# Side-chain substitutions in a minibinder against a DUF86 protein

The target is a DUF86 domain-containing protein from Euryarchaeota.

Target sequence: MRDPLLYVEDILEAIEKIKRYTEGMEFEDFEDEKTVDAVICNLEIIGEAVKNLPEEFKEMHPDVPWKEIAGMRDRLIHAYFGVDLSIVWYTIKNDLDDIEFRLKSILEGQR

Starting minibinder sequence: MTEAELLGAYRQRLLGLLNQYLAESKRARSSDDRRRARDRFEDQAEDAWDEYQRELRRERARQ

Predicted structure:
């Protein structure tokens, strides 16, 4: 069995990279192709990691919005093909901090 | 190739690299192996971007 905490670590790293890539930006700055694509790739990484987590692990941590995190991937299909950057931007600015906090709490609880 | 076609080819390559990374990461047994897979993906993605930029400049020079 794969240690589910490795997937949690992958999610946290992807969040950290998104924050670094968009540091100091406003929405009006969020249009550089390279930056947008890098953010989208990291959001895909997050969604895939959640899909790989065992359901029992997710049930042990019901305070984490696992379905909403996985749903970010579905919203990004639209961003990638018909790009609605405002949806991507709201995810970055409104959702990632709470997700990060809850996942860090999981890792700290294992100590 | 048109500029739209060059962008499409770059993004298709980027998606391929991402899928390769996801497969490698799923098989990895240690944090170090997962980190190495991520570093490889980022290096390859940078190479893909650089190649796309070179092709874009060539196409614009023909116009």

All structures and outcomes here are computed predictions, untested at the bench.

## Candidate 1: R29D

R29D comes out ahead of the starting design in the prediction and becomes the template for further substitutions. In the binder's loop, R29 has no stable partner on the target, and D29 only grazes target L6. These contacts do not explain the gain, although an acid may suit the positive charge of target R2, which lies beside this loop.

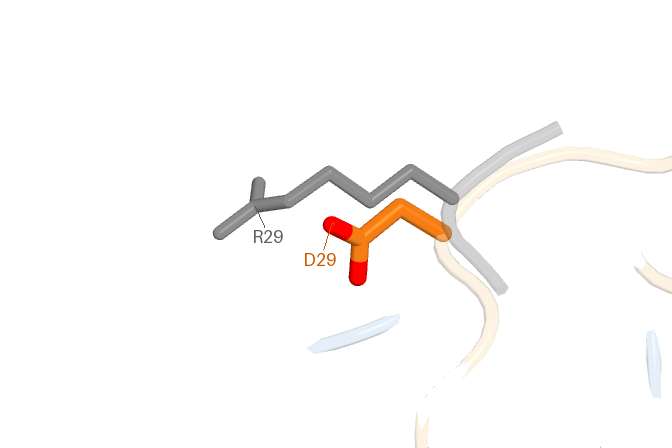
R29D, with the old side chain gray and the new one orange; target residues, blue in the close-ups, are too distant to be drawn here. Dashes in these pictures mark polar contacts in a single prediction; the discussion ignores those that don't recur across predictions.

## Candidate 2: A28L and R38Q

With A28L and R38Q together, computed binding goes down, so the template is unchanged. Binder A28 makes a backbone hydrogen bond to target R2, which L28 only brushes. On helix 2, binder R38 lies against target K17, despite their like charges, and hydrogen-bonds to target N42. Q38 exchanges all this for a hydrogen bond to K17.

Elsewhere, binder R11 gains a hydrogen bond to target Y80, and binder R35 a salt bridge to target E13. These evidently fail to compensate, and this candidate alone cannot assign the loss to either substitution.

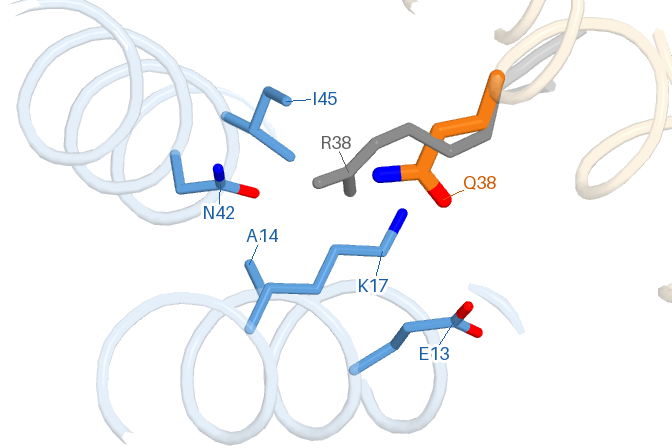
R38Q, shown with target E13, A14, K17, N42 and I45.

## Candidate 3: L7K and R34Y

The pair L7K and R34Y is predicted to be severely damaging and is dropped. In the template, L7 on helix 1 just reaches target E33. Binder R34 on helix 2 does much more: though close to the like-charged target R2, it rests on target L6 and Y7 and forms a salt bridge with target D10. The variant cannot be placed reliably, so its contacts are unknown. Losing the salt bridge is a plausible cause, but L7K may contribute.

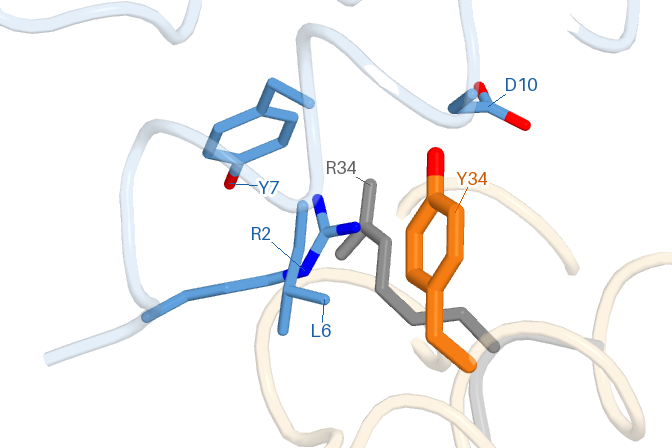
R34Y beside target R2, L6, Y7 and D10.

## Candidate 4: R38Q

On its own, R38Q comes out far behind in the prediction, and the template keeps its arginine. Removing a positive charge next to target K17 looks sensible on paper, yet no dependable complex emerges. Binder R38 also provides packing against K17 and a hydrogen bond to target N42, and in this template those seem to outweigh the repulsion.

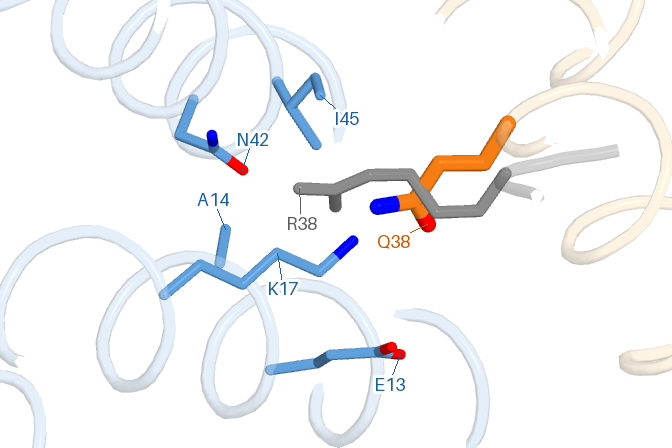
R38Q among target E13, A14, K17, N42 and I45.

## Candidate 5: L22R

Predicted affinity falls steeply with L22R, which is discarded. Binder L22, on helix 1, sits against target I45 and E48. Arginine could in principle pair with the glutamate, but the variant has no trustworthy binding mode in which to see this. More likely, the site needs a nonpolar surface and accommodates a charge near I45 poorly.

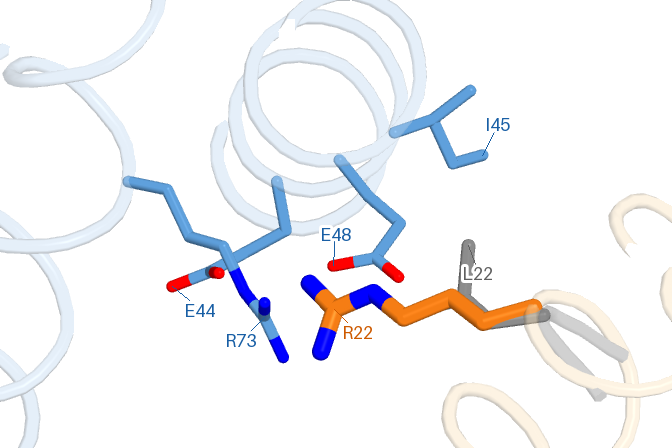
L22R laid onto the template's pose, with target E44, I45, E48 and R73.

## Candidate 6: R38F

R38F sends computed binding sharply down and is not kept. Its placement on the target is too uncertain to read contacts from. A phenyl ring might offer packing against target K17, but it cannot reproduce the arginine's hydrogen bond to target N42. Hydrophobic bulk appears to be a poor replacement in this largely polar patch.

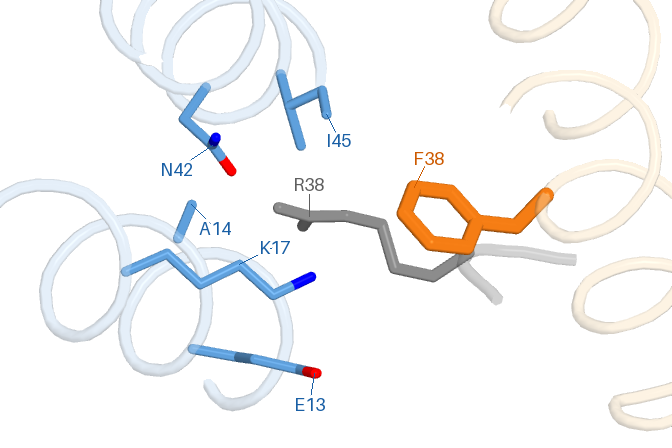
R38F, shown with target E13, A14, K17, N42 and I45.

## Candidate 7: L15I

L15I is predicted to be tolerated, with no clear gain, so the template retains leucine. From helix 1, binder L15 leans on target Y80 and F81, whereas I15 makes no persistent contact. Since this packing can disappear at little cost, it is probably a minor part of the interface.

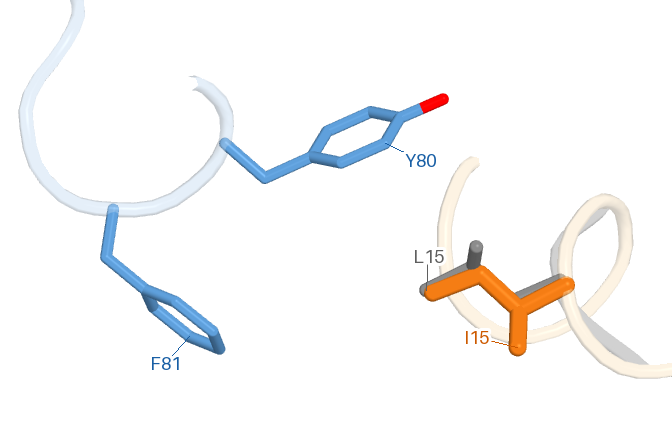
L15I next to target Y80 and F81.

## Candidate 8: W49D

The prediction puts W49D far behind the template, and the tryptophan stays. Binder W49, on helix 2, lays its broad ring across target E33 and K34; charged residues, too, offer aliphatic stems for packing. No reliable arrangement is found with D49. Aspartate presumably gives up that surface and brings a negative charge toward E33.

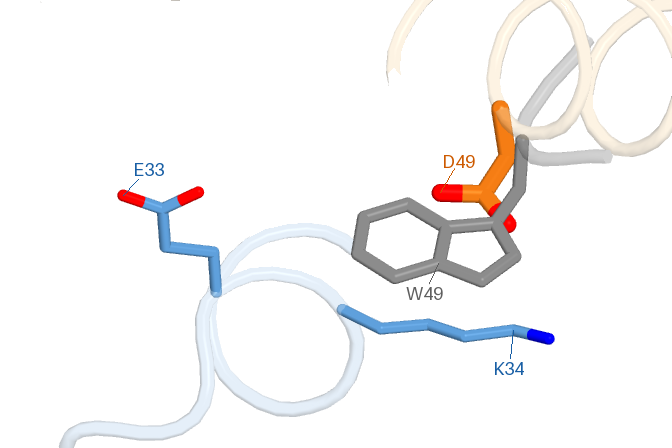
W49D with target E33 and K34.

## Candidate 9: F41I

F41I causes a large fall in predicted affinity and is set aside. Binder F41 projects from helix 2 onto target C41, while the isoleucine variant has no well-defined position on the target. Hydrophobicity alone is apparently insufficient. The shorter, β-branched side chain may fail to reach C41, or may disturb the binder's own helical packing.

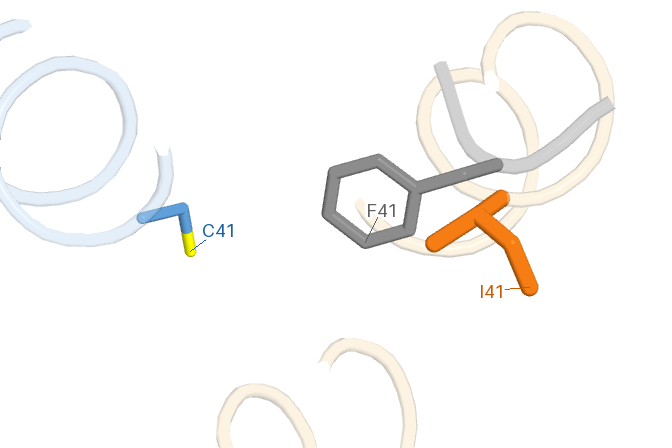
F41I opposite target C41.

## Candidate 10: A28L

A28L alone is predicted to be advantageous and joins R29D in the template. The backbone hydrogen bond from binder A28 to target R2 gives way to glancing contacts between L28 and target R2 and L6. Meanwhile, binder D29 settles against R2, and binder R34 is no longer close to that positive charge. The benefit may come from this local rearrangement. It also points to R38Q as the liability in candidate 2.

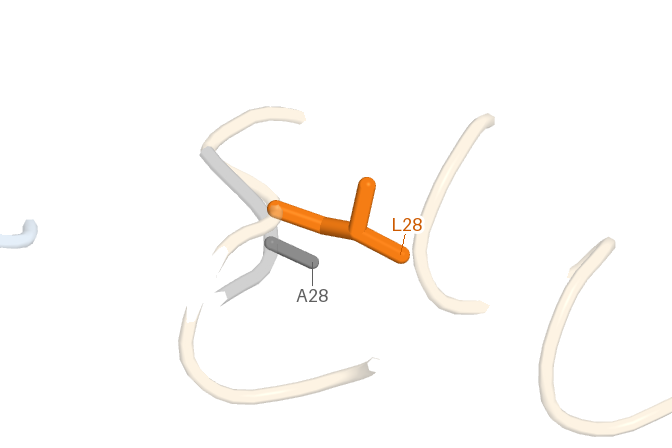
A28L, with no target residue near enough to be drawn.

## Candidate 11: R11L

Computed binding drops heavily with R11L, leaving the template as it is. On helix 1, binder R11 forms a salt bridge with target D37 and both hydrogen-bonds to and lies against target Y80. The leucine variant yields no credible complex. Leucine can supply neither polar interaction, which suggests that the guanidinium group anchors this end of the helix.

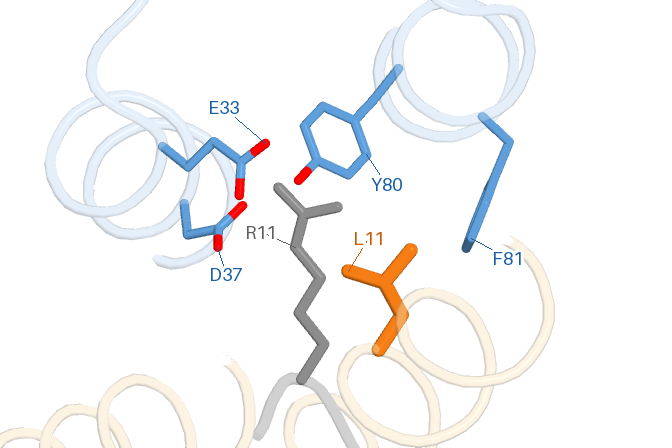
R11L near target E33, D37, Y80 and F81.

## Candidate 12: G8A and E42D

Predicted affinity rises with G8A and E42D, and both enter the template. Binder position 8, on helix 1, has no lasting target contact as either glycine or alanine. On helix 2, binder D42 preserves the salt bridge that E42 makes with target K17. The contacts therefore leave the gain unexplained. Alanine may stabilize the helix, or the shorter acid may hold the bridge with less flexibility, but neither substitution is examined alone.

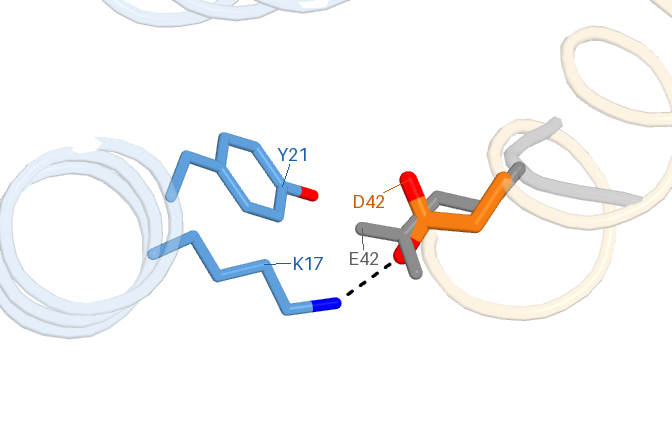
E42D with target K17 and Y21.

## Candidate 13: R27E

R27E leaves computed binding about level and is not carried forward. At the end of helix 1, binder R27 makes only marginal contact with target R2. E27 gains both a backbone hydrogen bond and a salt bridge to it, and binder D29 now bridges to R2 as well. The improved charge pairing brings no clear benefit, perhaps because water competes well for these groups at the interface's edge.

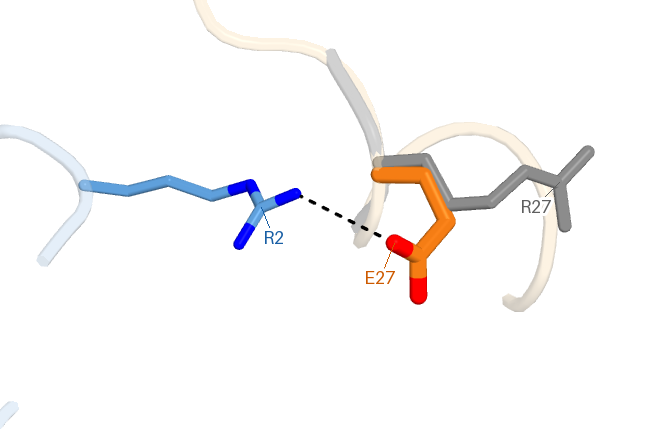
R27E beside target R2.

## Candidate 14: S31R and R38S

Together, S31R and R38S are predicted to be tolerated, without displacing the template. Near the start of helix 2, binder S31 hydrogen-bonds to target E9, whereas R31 lies along it and forms a salt bridge. Binder S38 loses the arginine's packing on target K17 and its bond to target N42, but removes the repulsion and hydrogen-bonds to target E13 and K17.

So R38 is replaceable in at least one setting. Serine may fit where glutamine and phenylalanine do not, or R31 and the template's newer substitutions may cushion a loss.

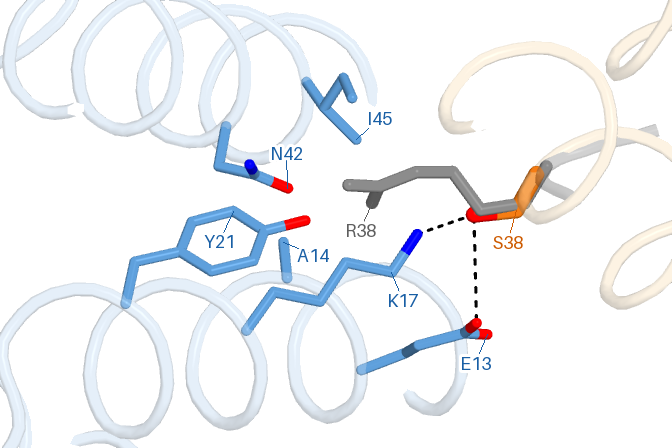
R38S among target E13, A14, K17, Y21, N42 and I45.

## Candidate 15: L22V

L22V comes out behind in the prediction, so leucine remains. Binder L22 spans target I45 and E48, but V22 keeps only the E48 contact. The penalty is milder than with arginine, consistent with valine being suitably nonpolar but too short to cover I45.

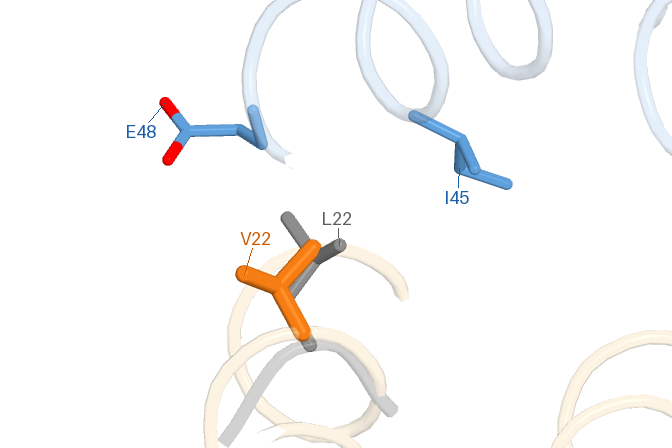
L22V with target I45 and E48.

## Candidate 16: G16D and L22F

Predicted affinity holds roughly steady with G16D and L22F, and neither is adopted. Binder position 16, on helix 1, has no regular target partner before or after. F22 retains the contacts with target I45 and E48 and adds target E44. Binder R38 also gains packing against I45, but binder L7 loses its contact with target E33, and binder L14 with target C41. The larger ring seems acceptable, with gains and losses possibly cancelling, though its effect cannot be separated from that of G16D.

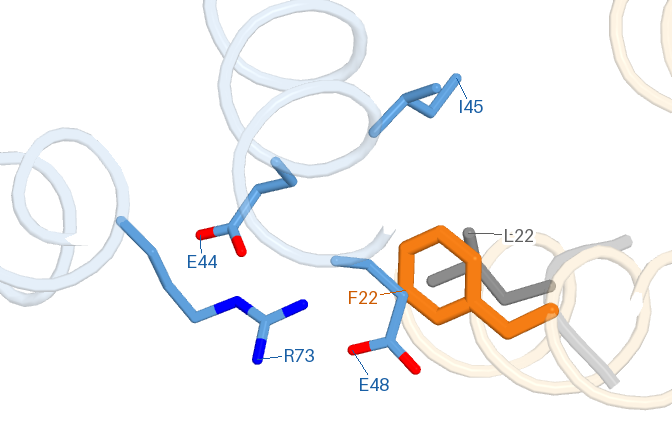
L22F against target E44, I45, E48 and R73.

## The final design and what the target wants

The best design is candidate 12, which carries G8A, A28L, R29D and E42D. It comes out far ahead of the starting minibinder in the prediction, and its interface is modelled with confidence.

Final sequence: MTEAELLAAYRQRLLGLLNQYLAESKRLDSSDDRRRARDRFDDQAEDAWDEYQRELRRERARQ

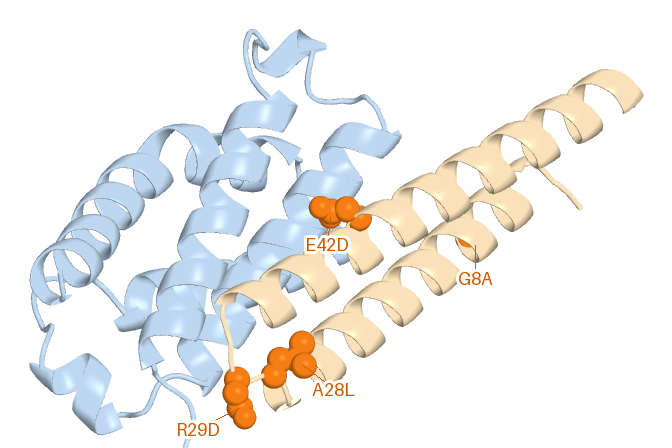
The final complex, with the target pale blue, the binder pale orange and the side chains changed by G8A, A28L, R29D and E42D as orange spheres.

The predictions favor a nonpolar centre over target C41 and I45, supplied by binder L14, L18, Y21, L22 and F41; the first three are implicated by contacts alone. Position 22 appears to need a hydrophobic side chain long enough to reach I45, such as leucine or perhaps phenylalanine. Position 41 prefers phenylalanine to isoleucine, and position 49 prefers a broad tryptophan over target E33 and K34 to a small acid.

Around this centre, the favored designs match the target's charges: binder R11 with target D37, binder R34 with target D10, an acid at binder position 42 with target K17, and binder E46, never varied, with target K34. Arginine is the safest choice at binder position 38 despite its like-charged neighbor, with serine shown to be tolerated only alongside S31R.

The predicted gains come from leucine and aspartate at loop positions 28 and 29, near target R2 and L6, and from G8A and E42D as a pair. The predictions disfavor arginine or valine at binder position 22, glutamine or phenylalanine at 38, and R11L, F41I, W49D and the L7K and R34Y combination. Overall, they favor preserving the central packing and its flanking salt bridges while adjusting the periphery, where an added contact does not always bring a gain.